Interviewer: What surface of the target does this minibinder cover?

Designer: The target is a bacterial addiction module antidote protein. The binder's two helices cover its phenylalanine-bearing N-terminal loop and the adjoining helical surface, which carries several acidic side chains.

Interviewer: The target sequence is: MDESRFRVFDAAEFLDSEEAIAAYVSDAMQDADPDRLLTALATVARARGMSRLAEATGLGRESLYKALRPGAKPRFDTILRIMKGLDIRLQATVMP

The 63-residue starting design is: NEELLKRYRKKLKRLIELLQEYIELYEEASSKGESTEKYLKSVIQAYYMVRAAIKEVKNAENQ

In silico complex, binder last:
Amino acid sequence: MDESRFRVFDAAEFLDSEEAIAAYVSDAMQDADPDRLLTALATVARARGMSRLAEATGLGRESLYKALRPGAKPRFDTILRIMKGLDIRLQATVMP
Amino acid sequence: NEELLKRYRKKLKRLIELLQEYIELYEEASSKGESTEKYLKSVIQAYYMVRAAIKEVKNAENQ
Repeated sequence: MDESRFRVFDAAEFLDSEEAIAAYVSDAMQDADPDRLLTALATVARARGMSRLAEATGLGRESLYKALRPGAKPRFDTILRIMKGLDIRLQATVMP
Repeated sequence: NEELLKRYRKKLKRLIELLQEYIELYEEASSKGESTEKYLKSVIQAYYMVRAAIKEVKNAENQ
């Protein structure tokens, strides 16, 4: 890829199914880096529509952007509201 | 189903090709002493999507 045509990689373009979203978020949660999860949720929100998420959660768009930026420290209940608004349900498995 | 698995494998192959292209841009900028931040960011994000695509393939193979 030559530099004059460089385009920042946009993971949202590859989140083309419920299965893709589930795999992406599940992988993000396996890392010990909370910014991985924040970035993944922001990407899913862009793929599904930030305005729709704002409606579903009752949070403003700017509040959502701030909550999901790398380095943010959102409350866990905020994360649960966002996941519910994205139609993502958490399920725990015990590691073997 | 085989058609779904073919699509996941094709997506994975495309993502690996993209990751390689971003790595090449990163290496080129680094060798010239230029800023690498935008290329490295894309490398990292493409890498995470490759990991997710692998999970899709594995999940489909186990169905």

What kind of evidence do we have?

Designer: Every structure and every change in binding comes from computation, not measurement. Each mutant is compared with the working design, the best one so far.

Interviewer: What does K11->E/Y39->M/R51->E do to the binder?

Designer: Binder K11 touches target F14 and pairs with D16, Y39 rests on target F6, and R51 pairs with target D27 and D31. Predicted affinity falls sharply, and no reliable bound arrangement emerges. Placing acids opposite acids is a likely cause, though the replacements are not separated.

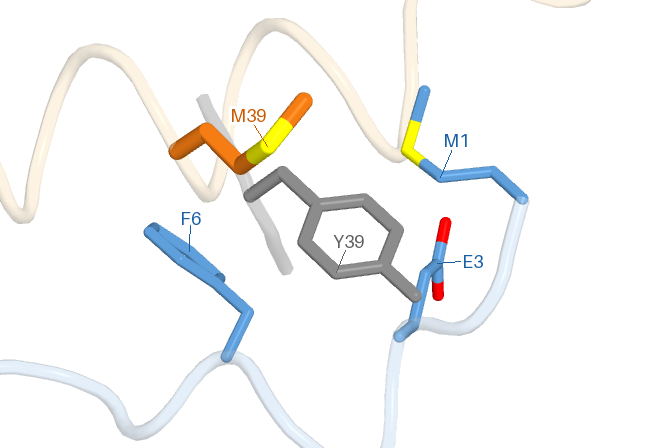
Y39->M near target M1, E3 and F6, with the old side chain gray, the new one orange and target residues blue. The close-ups each come from a single predicted structure, whose polar contacts are dashed; the text counts only contacts that most of the models share.

Interviewer: What about K11->H/A46->V?

Designer: Besides pairing with target D16, K11 hydrogen-bonds to the F14 backbone, while A46 touches target F9. The calculation strongly disfavors this mutant. Valine still meets F9, but histidine only grazes F14, and losing both of lysine's polar links probably matters.

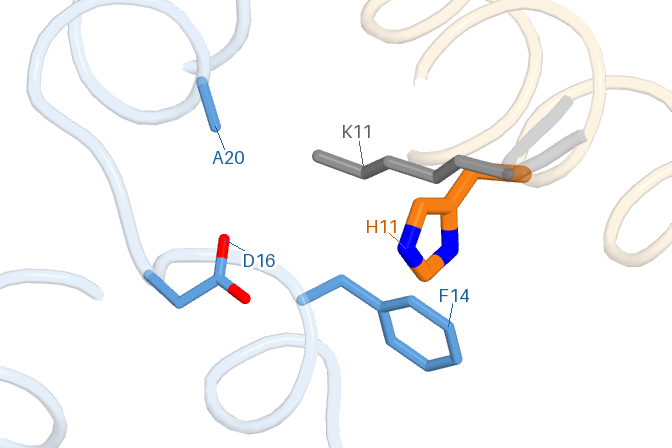
K11->H beside target F14, D16 and A20.

Interviewer: And S42->V/Q45->E/R51->N?

Designer: S42 touches target F6 and F9 and bonds to the F9 backbone, Q45 lies against F9, and R51 holds the two aspartates. This is expected to hurt. E45 gains a hydrogen bond to target Y24, but valine cannot make the backbone bond and asparagine scarcely reaches D27. Those losses may outweigh the gain.

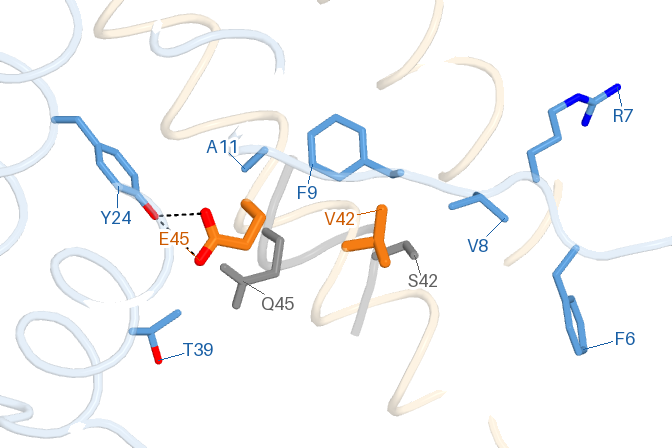
S42->V/Q45->E with target residues including F6, F9 and Y24.

Interviewer: How does Y39->R/Q45->M fare?

Designer: Y39 and Q45 sit against target F6 and F9, respectively. The pair is expected to reduce affinity greatly. The binder cannot be placed with confidence, so there are no new contacts to explain why.

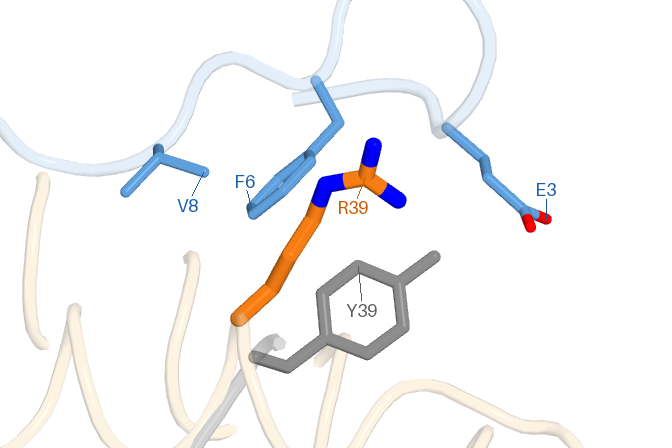
Y39->R, overlaid on the earlier design's pose, near target E3, F6 and V8.

Interviewer: What happens with Y8->R/S42->N?

Designer: Y8 only brushes target E19, while S42 bonds to the target loop at F9. Predicted affinity rises, and this becomes the working design. R8 has no stable partner, but N42 bonds to the backbone of both target R7 and F9 and touches V8. Its amide plausibly secures the loop better, even as binder Y22 gives up its own bond to target R7, although neither replacement is tested alone.

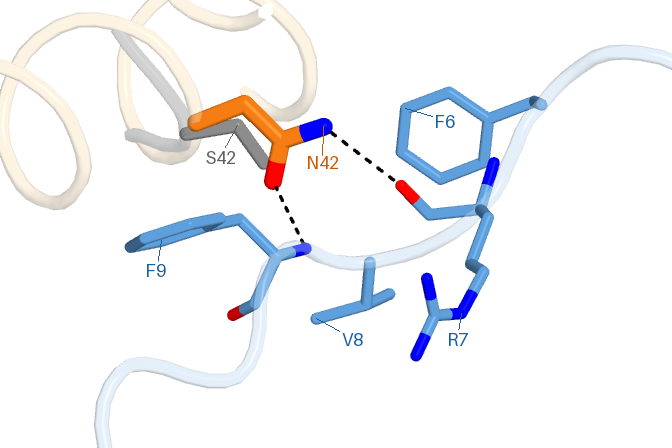
S42->N alongside target F6, R7, V8 and F9.

Interviewer: What about K11->D/K38->F/Y48->E?

Designer: K11 engages target F14 and D16, K38 lies on target F6, and Y48 on target R36. The calculation heavily disfavors the mutant and finds no dependable pose. An aspartate facing target D16 may contribute through repulsion.

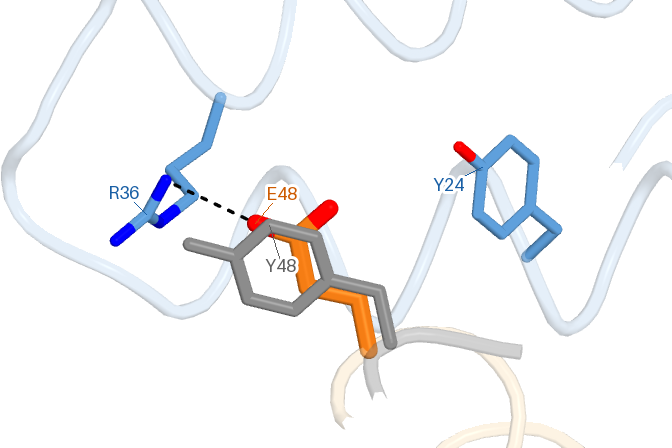
Y48->E near target Y24 and R36.

Interviewer: And Q45->M/R51->H?

Designer: Q45 touches target F9, and R51 bridges target D27 and D31. Predicted affinity falls. Methionine adds contact with target T39, but histidine offers only a hydrogen bond to D27, and binder K55 loses its bond to target Q30. A shorter, mostly neutral side chain seems a poor substitute for arginine here.

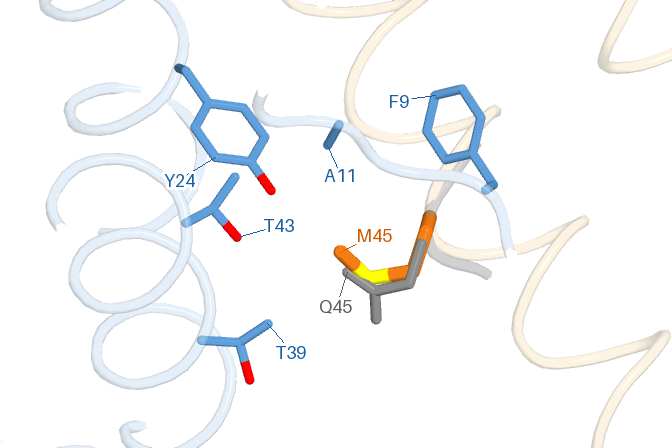
Q45->M among target F9, A11, Y24, T39 and T43.

Interviewer: What comes of L25->H/Y39->V/M49->F?

Designer: L25 touches target M1, Y39 touches M1 and F6, and M49 nestles among target F9, A11, F14, L15 and Y24. These replacements are expected to hurt. F49 keeps those neighbors and adds target T43, while H25 and V39 touch F6 without M1. Binder N42 also loses packing against target V8 and F9, suggesting a less snug fit along the loop.

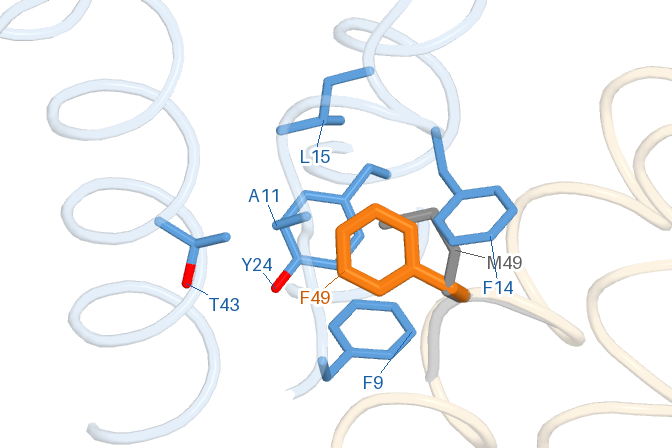
M49->F amid target F9, A11, F14, L15, Y24 and T43.

Interviewer: How about L25->E/Q45->D/A46->S?

Designer: L25 meets target M1, and Q45 and A46 both meet target F9. The combination is expected to enhance affinity, and all three join the working design. The new residues keep the same partners. Binder R51 no longer sits close to the positive target R36, which might ease repulsion, but the contacts otherwise leave the gain unexplained.

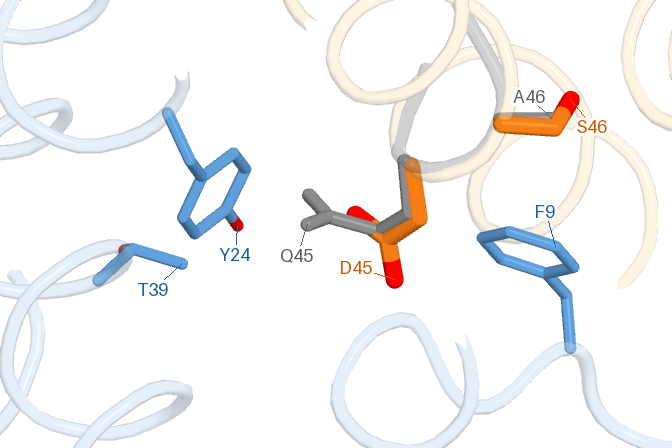
Q45->D/A46->S near target F9, Y24 and T39.

Interviewer: What does K38->S/R51->K/E56->D do?

Designer: K38 now pairs with target E3 as well as touching F6, R51 bridges target D27 and D31, and E56 rests on target A20 near D16. Predicted affinity falls steeply. S38 loses the E3 pairing, K51 pairs only with D27, and D56 hardly reaches the target. Preserving charge at 51 and 56 may not be enough when reach and shape change.

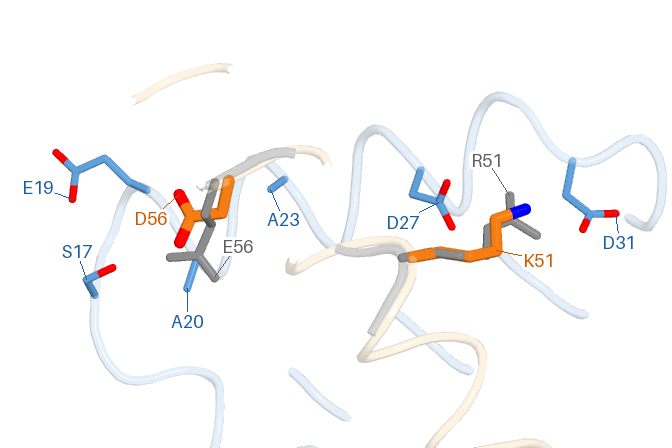
E56->D/R51->K with target residues including A20, D27 and D31.

Interviewer: And L18->Y/N42->Q?

Designer: L18 lies against target F9 and F14, and N42 bonds to the backbone of target R7 and F9. This is expected to hurt considerably. Y18 trades F9 for target R7, and Q42 loses the R7 bond and contact with F6. Binder Y22 picks up backbone bonds, yet the larger side chains apparently suit this loop less well.

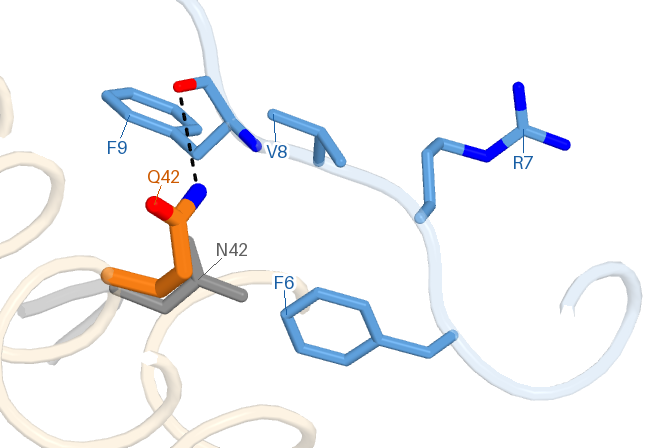
N42->Q beside target F6, R7, V8 and F9.

Interviewer: What about Y48->F/K55->V?

Designer: Y48 leans on target R36, while K55 touches target D27 and bonds to Q30. Predicted affinity is about unchanged, so the working design stays. F48 still meets R36, V55 touches target A23, and binder R51 loses its D31 pairing. The tyrosine hydroxyl and these polar links appear dispensable in this combination.

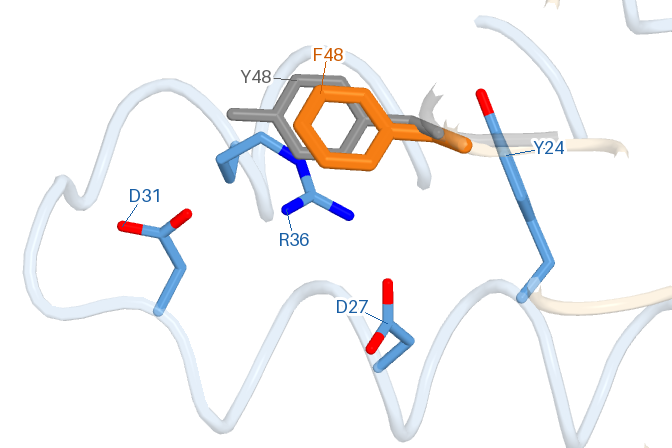
Y48->F near target Y24, D27, D31 and R36.

Interviewer: How does K11->F/R51->V come out?

Designer: K11 pairs with target D16, and R51 with target D27 and D31. The mutant is strongly disfavored by the calculation. F11 lies against target F14 and D16 without polar bonds, and V51 only skims D27. Binder R7 pairs with D16 instead, but seemingly cannot make up for the missing charges.

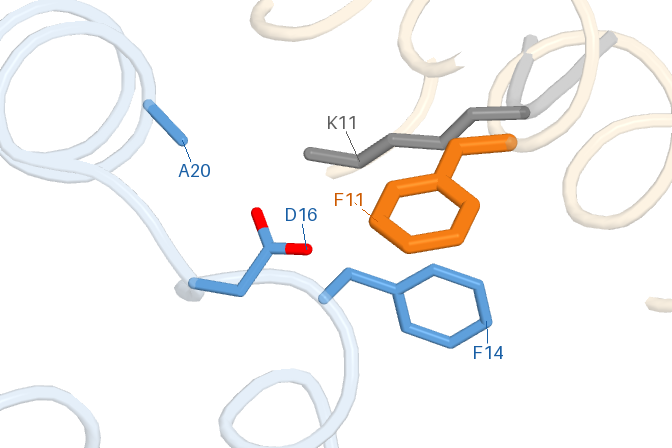
K11->F next to target F14, D16 and A20.

Interviewer: And R8->Y/L15->V/Y22->R?

Designer: R8 has no lasting contact, binder L15 spans target F9 and F14, and Y22 touches F9. Predicted affinity falls a long way. Y8 grazes target E19 again, V15 keeps only F14, and R22 hardly meets F9. Uncovering the F9 ring is a plausible reason.

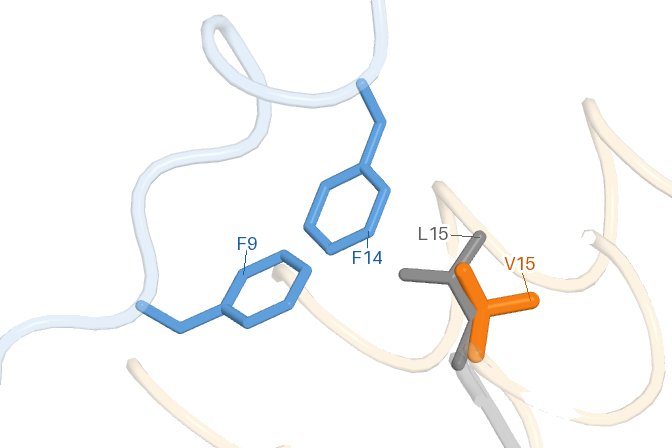
Binder L15->V beside target F9 and F14.

Interviewer: What happens with K11->Q/R51->V/E56->Q?

Designer: K11 and R51 pair with the target's aspartates, and E56 touches target A20. This is expected to reduce affinity greatly. Q11 hydrogen-bonds to target D16 and Q56 to the A20 backbone, while V51 scarcely reaches target D27. Neutral hydrogen bonds probably do not repay the lost salt bridges.

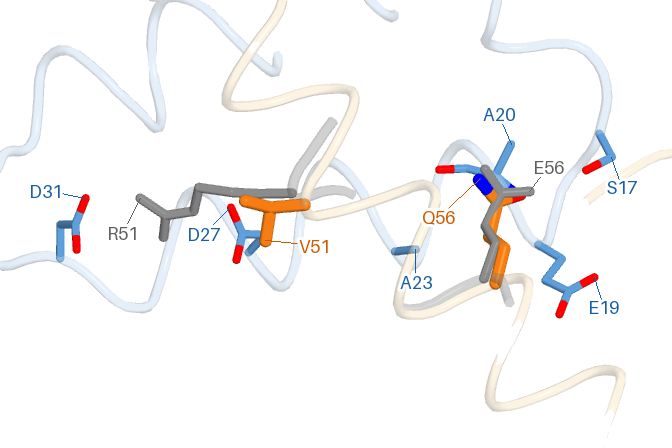
E56->Q/R51->V with target residues including A20, D27 and D31.

Interviewer: What about K38->M/Y48->E/E56->V?

Designer: K38 meets target E3 and F6, Y48 meets target R36, and E56 meets target A20. The calculation disfavors this by a wide margin. E48 forms a salt bridge with R36, but M38 loses the one with E3, V56 shifts to target E19, and binder R51 lets go of D31. The new pairing may be too little to offset these scattered losses.

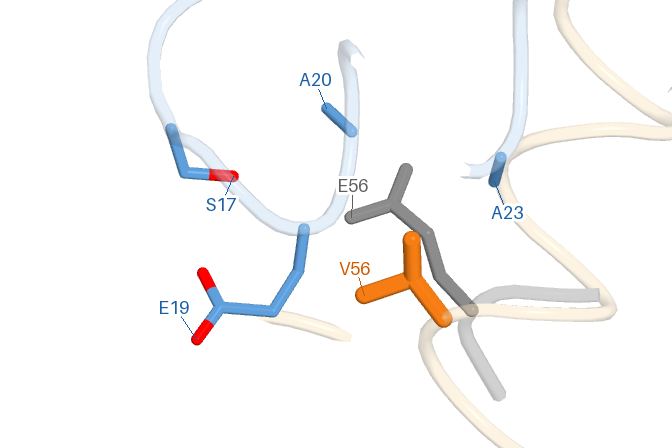
E56->V near target S17, E19, A20 and A23.

Interviewer: And S46->M/E56->R?

Designer: S46 touches target F9, and E56 sits on target A20, close to the like-charged D16. Predicted affinity falls markedly. M46 adds target F14 and R56 pairs with target E19, but binder K11 loses packing on F14, and binder L15 on F9. Methionine may crowd its neighbors, though arginine could share the blame.

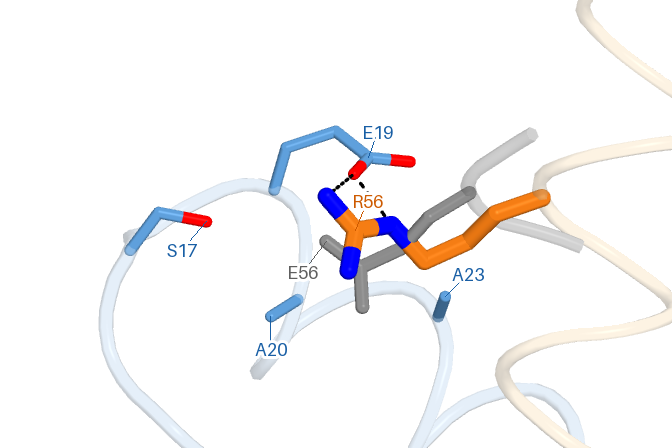
E56->R near target S17, E19, A20 and A23.

Interviewer: How does E34->P/D45->R fare?

Designer: E34, in the binder's loop, brushes target M1, and D45 touches target F9. The pair is expected to hurt. P34 makes no lasting contact, R45 keeps F9, and binder R51 again lies near target R36. Added positive charge there, or a stiffened loop, might be responsible.

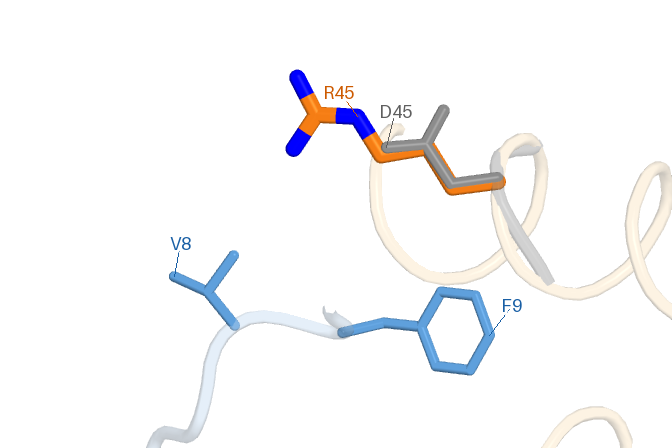
D45->R beside target V8 and F9.

Interviewer: Which design comes out best overall?

Designer: The one carrying Y8->R/L25->E/S42->N/Q45->D/A46->S, which is predicted to bind better than the start: NEELLKRRRKKLKRLIELLQEYIEEYEEASSKGESTEKYLKNVIDSYYMVRAAIKEVKNAENQ

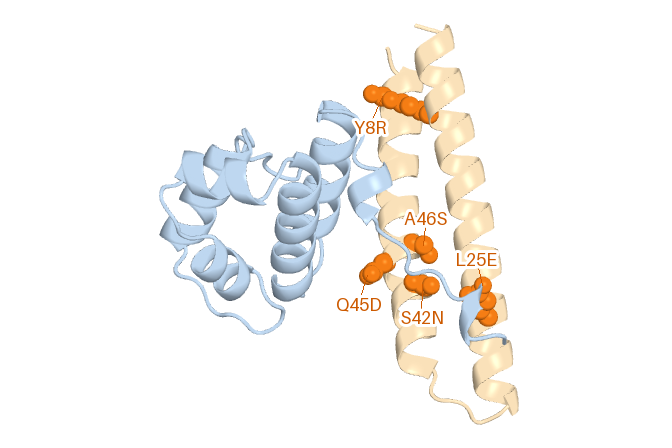
The whole final complex, with the target pale blue, the binder pale orange and side chains that differ from the start as orange spheres.

Interviewer: So what does this target want from a binder?

Designer: The predictions favor a nonpolar cradle for target F9 and F14, built from binder L15, L18, Y22 and M49, with K38 and Y39 covering target F6. They favor asparagine at 42, where an amide can bond to the loop's backbone, and long positive side chains facing the aspartates: lysine at 11 for target D16, and arginine at 51 for D27 and D31. The preferred design also has aspartate at 45, a small residue at 46 and an aromatic ring at 48, while position 55 appears more forgiving.

Since the replacements come in groups, these preferences are inferences. They argue against removing or reversing the charges at 11 and 51, thinning the cover over target F9, or adding bulk at 18, 42, 46 and 49. Even a new salt bridge is not expected to help when established contacts are lost along with it.